Redesigning an antibody against a RelE/ParE family toxin

The antibody in this study covers a mostly helical surface, plus the edge of a strand, on a type II toxin-antitoxin system RelE/ParE family toxin from Acidobacteriota. All structures and binding effects here are computed estimates that experiments would have to confirm.

The target: MKQIRFDPNVPAEVRSIGQQTALQILTALHRYAETGVGSVKPLSGEFEGLLRLRVGNYRVLFDETEDTITVHRVLDRKDAYR

The starting antibody Fv: VH: QVQLQESGPGLVKPSETLSLTCTVSGGSITGILDFFGWIRQPPGKGLEWIGSISHQFFITYNPSLKSRVTISVDTSKNQFSLKMNSMTAADTAVYYCARADPFETGGSRPRITLYFDYWGQGTLVTVSS VL: QSALTQPPSVSGAPGQRVAISCTGSSASIDENNAVHWYQQLPRTAPKLLIYGSNKRPSGVPDRFSGSQSGTSASLVITGLQPEDEADYFCQSTDFSQERLVFGTGTKVTVL

This is the structural model for those sequences.
């Protein structure tokens, strides 16, 4: 399983989400890191070079190396890509 | 194999603060799905959930105890702790620490529930003058 | 005060089937919830027996099974063995209170 790291502001972003939704996001992120299974697409424009994992109305923006996933943002759909 | 061990005083005076520590070995305390909890059991009675903590994301307390309970994590020692203020005789119980796993439920609006897959041996805490 | 009610005791002879009910309300057991079960042998810590209402962790014999319907759950032990004599607790979550709830407990006696 790849290691998951968070940019410094991401834990606060996760805590600002309702607990059940945040747990679903963390569970989906863990599943992706473990199995590669998830709704993942590359991003373009301002976020070129990043990937996004879709979890309900939320998007997890990350990059991925051979052994590490680094999460940069966790955003509501309405705020994503602004 | 994950193992958990409670430590702390077995005797607490009324009105004082209980302080217990759980040492986790054979497993991580810092993973994004590593949840831990405290549960107590008065002698001859049932189980009562005190609270749960995930590494740096969530702390959740039993509403009936929330005003006097604090759960914290020391990642450098791979430990988590319980503090409970204003102890009374009614708080005499075996205190367990446990590791929890999340489970995603089914149905029209799936939720995440926690279940406790590894438990410490428990430590008896007696509240007595 | 638990919101999950279990019978105080059930009994059976070796080889028989026993069932333990866990009765809640829509706040504690419904289609969007799950019920977990723990076995507590005398003078020991609880041990996970069933999770997700019907799933057995590794090492739990297949004579233990769980189910959920409506606002209730059930643990069934078939082929009852002397070592099954223990207390059994169900557990769910009241999501409206963010509260984990244990059942009142059932003592299984092997005759």
């Amino acid at each position: 399983m790849k290691q998951i790291r968070f940019d410094p502001n991401v834990p606060a972003e996760v805590r600002s989400i309702g607990q059940q939704t945040a747990l679903q996001i963390l569970t989906a992120l863990h599943r992706y890191a473990e199995t590669g299974v998830g709704s993942v697409k590359p991003l373009s424009g301002e976020f070129e070079g990043l990937l996004r994992l879709r979890v309900g109305n939320y998007r997890v923006l990350f990059d991925e190396t051979e052994d590490t996933i680094t999460v940069h943002r966790v955003l509501d759909r309405k705020d994503a890509y602004r | 194999q994950v193992q958990l061990q409670e430590s702390g005083p077995g005797l607490v005076k009324p009105s004082e603060t209980l302080s217990l520590t759980c040492t986790v070995s054979g497993g991580s305390i810092t993973g994004i799905l590593d949840f831990f909890g405290w549960i107590r059991q008065p002698p001859g009675k049932g189980l009562e959930w005190i609270g749960s903590i995930s590494h740096q994301f969530f702390i959740t307390y039993n509403p009936s105890l929330k005003s006097r309970v604090t759960i914290s994590v020391d990642t450098s020692k791979n430990q988590f702790s319980l503090k409970m203020n204003s102890m009374t005789a009614a708080d005499t119980a075996v205190y367990y620490c446990a590791r929890a796993d999340p489970f995603e439920t089914g149905g029209s609006r799936p939720r995440i529930t926690l279940y406790f897959d590894y438990w410490g041996q428990g430590t008896l805490v007696t509240v007595s003058s | 005060q638990s919101a999950l009610t279990q019978p105080p005791s059930v009994s059976g002879a070796p080889g028989q089937r026993v069932a333990i009910s866990c009765t809640g309300s829509s706040a504690s057991i419904d289609e969007n919830n799950a019920v977990h079960w723990y076995q507590q042998l005398p003078r020991t810590a609880p041990k996970l027996l069933i999770y997700g209402s019907n799933k057995r962790p590794s090492g739990v014999p297949d004579r233990f099974s769980g189910s959920q319907s409506g606002t209730s759950a059930s643990l069934v032990i078939t082929g009852l063995q002397p070592e099954d004599e223990a207390d059994y607790f169900c557990q769910s979550t009241d999501f409206s209170q963010e509260r984990l709830v244990f059942g009142t407990g059932t003592k299984v006696t092997v005759l």

Numbering is sequential along each chain. Antibody residues are marked HC (heavy chain) or LC (light chain), and unmarked residues belong to the target.

CDR-H1 and CDR-H2 cover a hydrophobic patch that includes I4, F6, P11, V14, L26 and L29. CDR-H3 and CDR-L3 meet the more polar helical stretch around Q19, Q20 and Q24, with a salt bridge farther along at R31. Each round tests changes to the incumbent, the best design so far, beginning with the starting Fv.

1. Does HC I32V with LC F95L leave binding unchanged? No, predicted binding goes down. HC I32, in CDR-H1, spans I4, F6, L26, L29 and H30, while the shorter valine misses L29 and H30. In CDR-L3, leucine only grazes Q20, where phenylalanine rested. Either loss could matter.

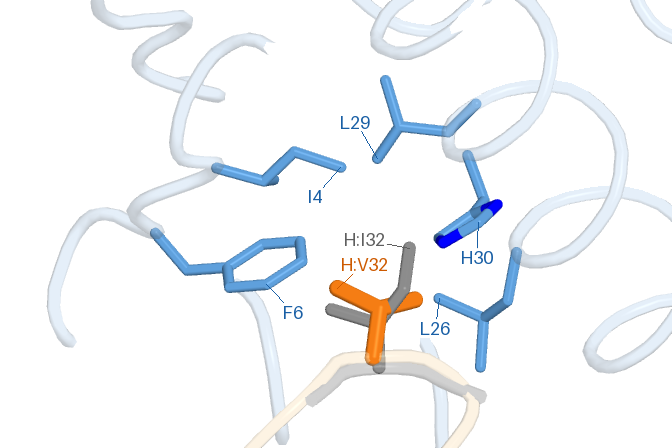
HC I32V beside I4, F6, L26, L29 and H30, with the old side chain gray, the new one orange and target residues blue. Only one of the repeated predictions is pictured each time, with dashes for its possible hydrogen bonds; the text goes by what most predictions agree on, which may be fewer bonds.

2. How does HC P110T/I112S look for binding? Poor; it deteriorates in the model. Both CDR-H3 positions keep their backbone hydrogen bonds, HC 110 to Q24 and HC 112 to Q20. But serine gives up isoleucine's packing against Q24, and losing proline may loosen the loop. A new touch between HC E104 and T27 apparently cannot compensate.

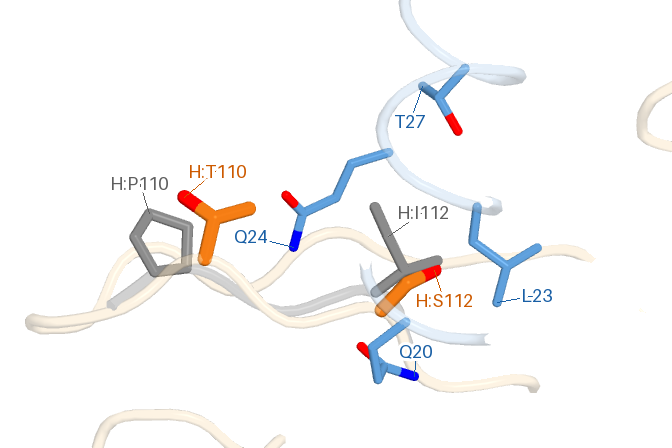
HC P110T/I112S with Q20, L23, Q24 and T27.

3. If the incumbent acquires HC F57R/F58V, which way would binding move? Sharply downward, most likely, and the model cannot place the antibody reliably. In CDR-H2, HC F57 lay against F6, P11, V14 and L26, and HC F58 against Q19, A22 and L23. Bringing a charge to that greasy surface while shrinking its neighbor plausibly undermines the fit.

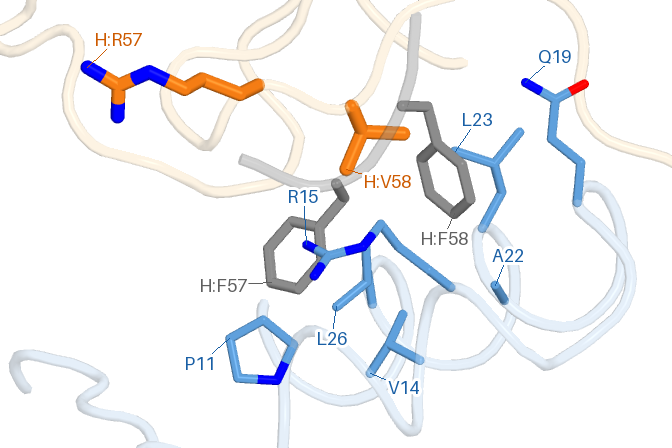
HC F57R/F58V laid onto the earlier design's pose, near P11, V14, Q19, L23 and L26.

4. Is HC L33P/F57W affinity-enhancing, affinity-reducing or neutral? Neutral, by prediction, so the incumbent stays. Proline in CDR-H1 surrenders leucine's hold on L26 and T27 and just brushes H30, while HC I32 loses F6 and L29. Tryptophan keeps the old ring's partners and takes over the backbone hydrogen bond to R15 from HC Q56. HC H55 gains F6, and HC F58 gains V14 and L26, so gains may offset losses.

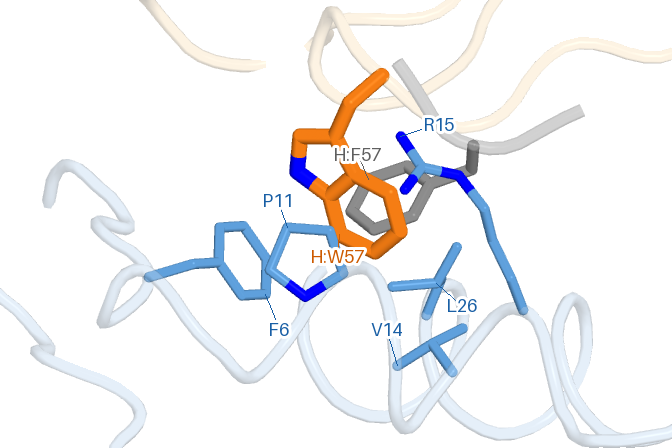
HC F57W among F6, P11, V14, R15 and L26.

5. Does HC E104D with LC F95I leave binding unchanged? No, computed binding falls. Aspartate keeps the negative charge in CDR-H3 but is a carbon shorter, and the salt bridge to R31 disappears. The LC isoleucine also loses Q20, so the two changes share suspicion.

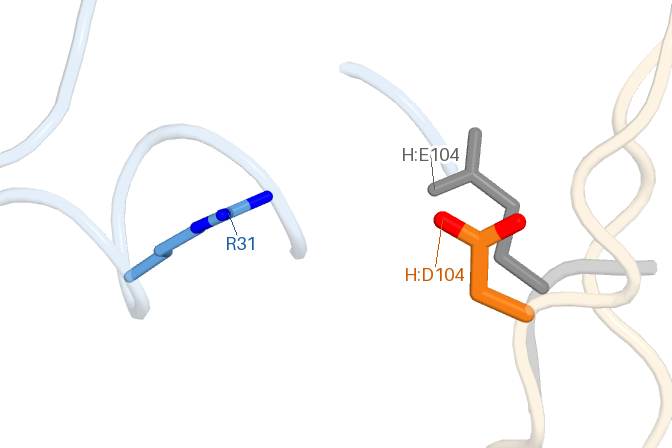
HC E104D and the target's R31.

6. How does HC F35I with LC L100Q look for binding? Promising: predicted binding improves, and this pair becomes the incumbent. HC 35 actually eases away from L23, and LC 100 has no lasting target contact in either form. Elsewhere, HC F58 loses A22, but HC T60 settles against Q19 and LC E98 gains a hydrogen bond to that residue's backbone. The benefit may be indirect, through a shift in the loops.

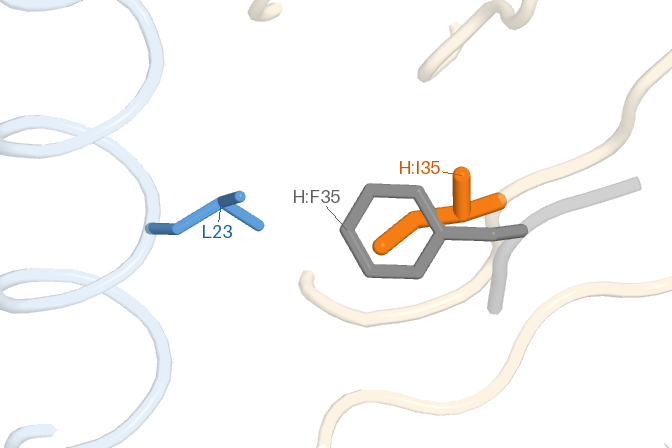
HC F35I next to L23.

7. Suppose the incumbent takes on HC Q56F/T60H: where would binding go? Downward, the model expects. Both CDR-H2 positions keep their partners, P11 and R15 for HC 56 and Q19 for HC 60. However, HC F58 slips off Q19 and LC E98 loses its new hydrogen bond. The added rings may disturb their neighbors.

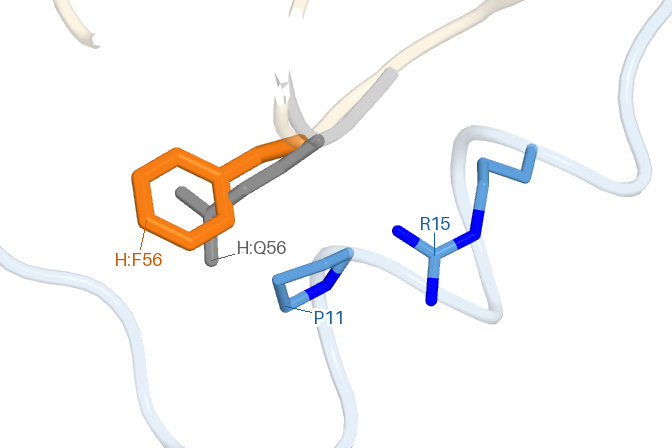
HC Q56F with P11 and R15.

8. Would HC P102V/I112V be classed as affinity-enhancing, affinity-reducing or neutral? Affinity-enhancing in the prediction, and both CDR-H3 changes join the incumbent. Valine at HC 112 retains L23 and Q24, whereas the serine in round 2 lost Q24. HC 102, formerly just skimming T27, now skims L23 too, and HC E104 gains T27. Compact, branched side chains may seat the loop better, though neither change is tested alone.

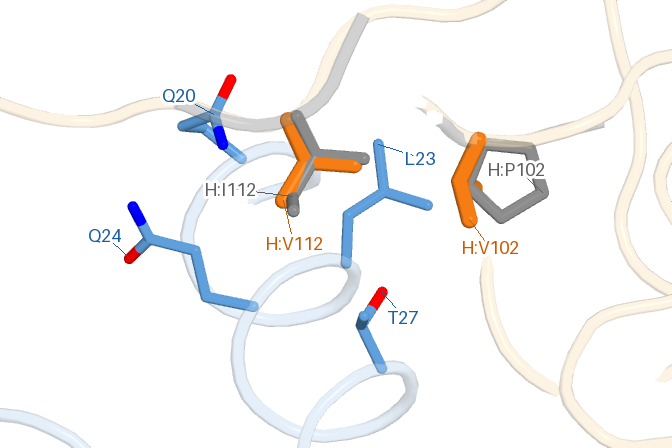
HC P102V/I112V along Q20, L23, Q24 and T27.

9. Does HC L33Y with LC F95Y leave binding unchanged? No, modelled binding drops steeply. The HC tyrosine hydrogen-bonds to T27 and keeps H30 but abandons L26, which HC I32 also loses. The LC tyrosine still meets Q20, though LC E98 stops nestling against Q19. A hydrogen bond seems a poor trade for covering L26.

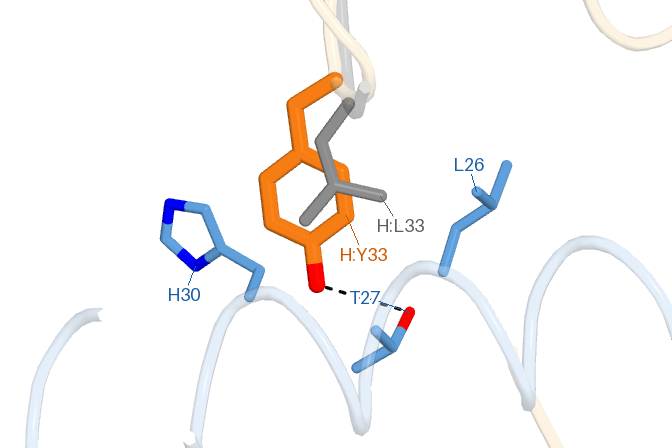
HC L33Y near L26, T27 and H30.

10. How does HC I32F with LC F95L look for binding? Poor, with weaker binding predicted. The HC ring keeps most of isoleucine's partners but misses L29, and HC L33 comes off T27. Extra bulk evidently buys no extra coverage. As in round 1, the LC leucine scarcely reaches Q20, which muddies the attribution.

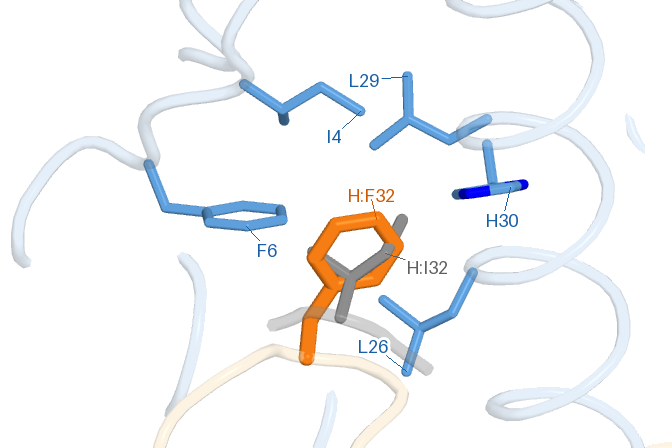
HC I32F against I4, F6, L26, L29 and H30.

11. With HC L33I and LC F95Y added, which direction would binding move? Downward, most likely. Isoleucine holds L26 and H30 but loses T27, and the LC tyrosine makes only slight contact with Q20. LC E98 releases Q19, and HC L114 leaves L23. Round 9 differs only at HC 33 and fares worse, suggesting that tyrosine suits this spot less than isoleucine does.

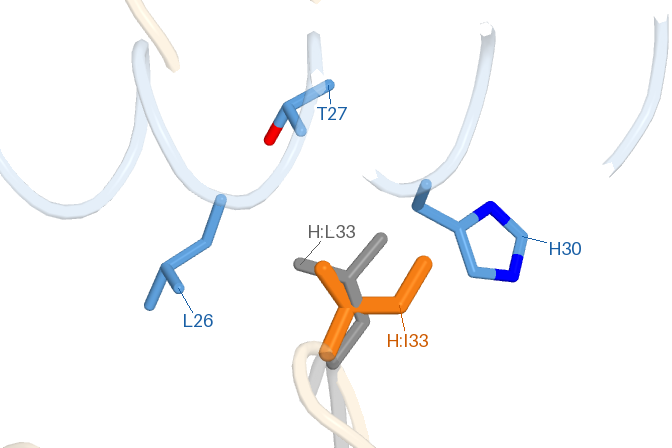
HC L33I beside L26, T27 and H30.

12. Is HC I32V/L33F best called affinity-enhancing, affinity-reducing or neutral? Affinity-reducing, as computed. Phenylalanine preserves leucine's contacts with L26, T27 and H30, but valine retreats from I4, L29 and H30. That echoes round 1 and points toward the shortened HC 32, without clearing the added ring.

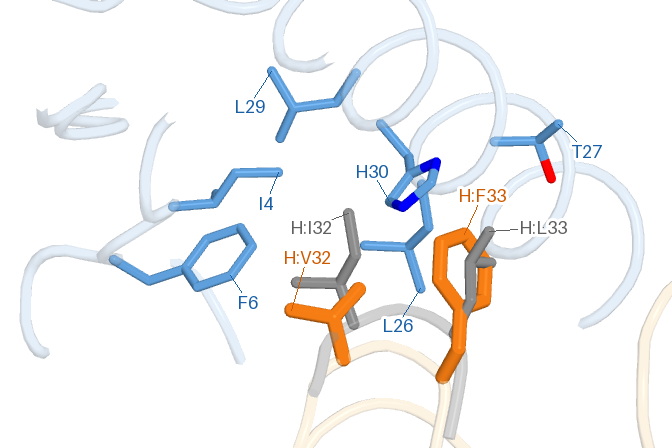
HC I32V/L33F with I4, F6, L26, T27, L29 and H30.

13. Does HC F57V/R111Q leave binding unchanged? No, predicted binding falls a long way. Valine keeps F6, V14 and L26 but misses P11. HC Q56 loses P11 as well, HC I32 loses H30, and HC L33 loses T27. In CDR-H3, glutamine stays against Q20 and adds a hydrogen bond, so the missing ring is the likelier cause.

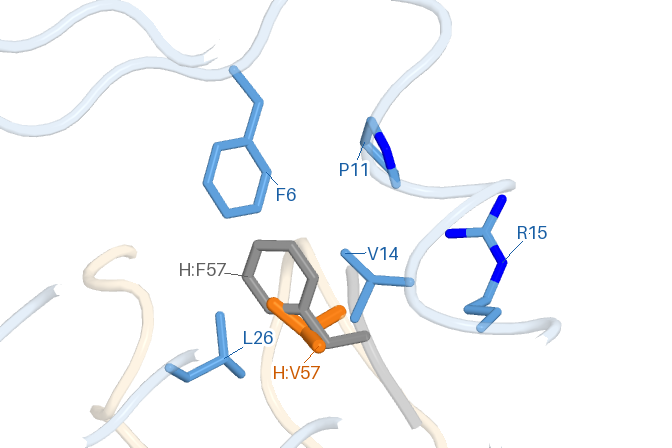
HC F57V among F6, P11, V14, R15 and L26.

14. How does HC F57W/R111M look for binding? Unremarkable, with predicted binding about level, so neither change is kept. Tryptophan covers F6, P11, V14 and L26 as phenylalanine does, and methionine replaces arginine against Q20. This suggests that either ring serves at HC 57 and that HC 111 can do without its charge.

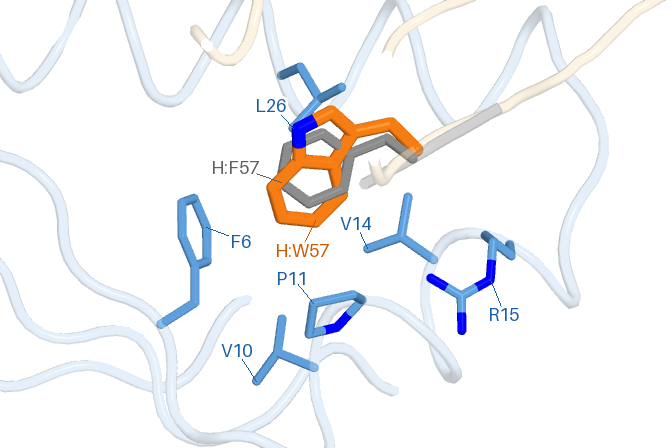
HC F57W surrounded by F6, V10, P11, V14, R15 and L26.

15. Were the incumbent to gain HC I32F/F58H, where would binding head? Far downward, by prediction, with no trustworthy placement from which to read new contacts. HC I32F still allowed a placement in round 10. Suspicion therefore falls on putting polar histidine where HC F58 met Q19 and L23, or on the combination.

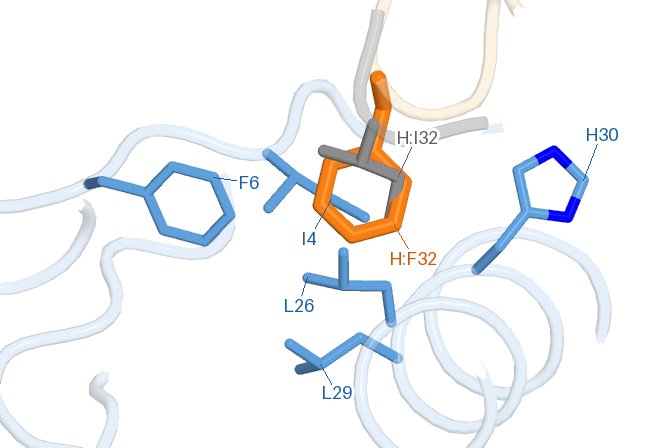
HC I32F with I4, F6, L26, L29 and H30.

16. Does HC D101G with LC R99A count as affinity-enhancing, affinity-reducing or neutral? Neutral in the model, and the incumbent stands. These CDR-H3 and CDR-L3 positions make no sustained contact with the target before or after, which may be why removing both charges matters little.

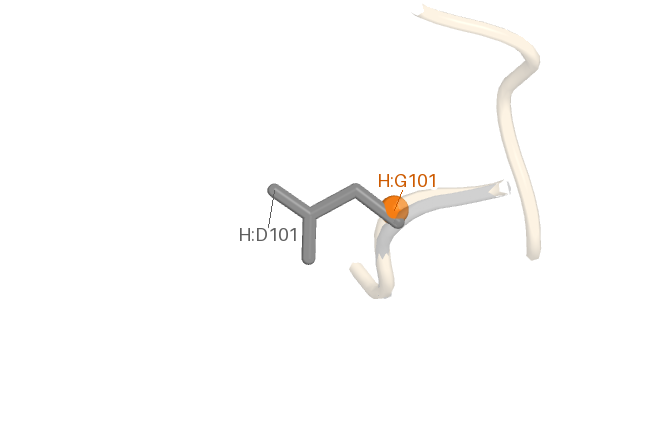
HC D101G, with no target residue close enough to draw.

The best design overall carries HC F35I/P102V/I112V and LC L100Q, from rounds 6 and 8. It is predicted to bind far better than the start, with a confidently modelled interface.

Its sequence: VH: QVQLQESGPGLVKPSETLSLTCTVSGGSITGILDIFGWIRQPPGKGLEWIGSISHQFFITYNPSLKSRVTISVDTSKNQFSLKMNSMTAADTAVYYCARADVFETGGSRPRVTLYFDYWGQGTLVTVSS VL: QSALTQPPSVSGAPGQRVAISCTGSSASIDENNAVHWYQQLPRTAPKLLIYGSNKRPSGVPDRFSGSQSGTSASLVITGLQPEDEADYFCQSTDFSQERQVFGTGTKVTVL

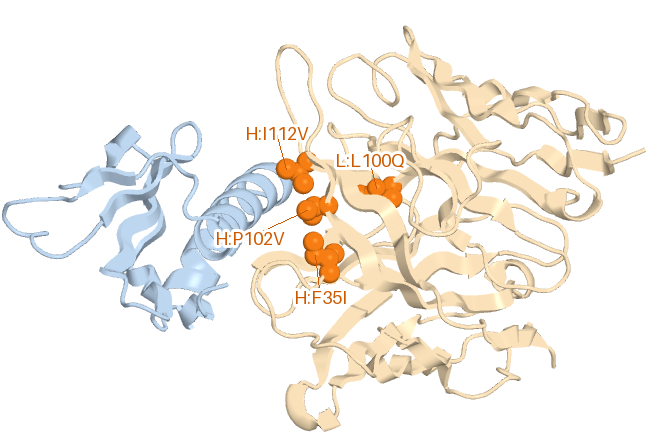
The final complex, with the target pale blue, the antibody pale orange and side chains that differ from the start as orange spheres.

What does this target want from a binder? Since all changes come in pairs, preferences at single positions are inferences. Over the patch around F6 and L26, the predictions favor well-fitted hydrophobic side chains: isoleucine at HC 32, leucine at HC 33, phenylalanine or tryptophan at HC 57, and phenylalanine at HC 58. HC 33 has some latitude, as proline is tolerated alongside HC F57W.

Along the more polar stretch, they favor valine at HC 112 against L23 and Q24, paired with valine at HC 102, and a glutamate at HC 104 long enough to reach R31. Q19 is served by hydrogen bonds from HC T60 and LC E98, and Q20 by LC F95 and a long side chain at HC 111. HC Q56 and HC P110 add backbone hydrogen bonds to R15 and Q24.

The predictions argue against small, charged or polar replacements for the CDR-H2 phenylalanines, resizing HC 32, tyrosine at HC 33, rings at both HC 56 and HC 60, and replacing LC F95. They favor preserving the hydrophobic core of the interface while adjusting the residues around it.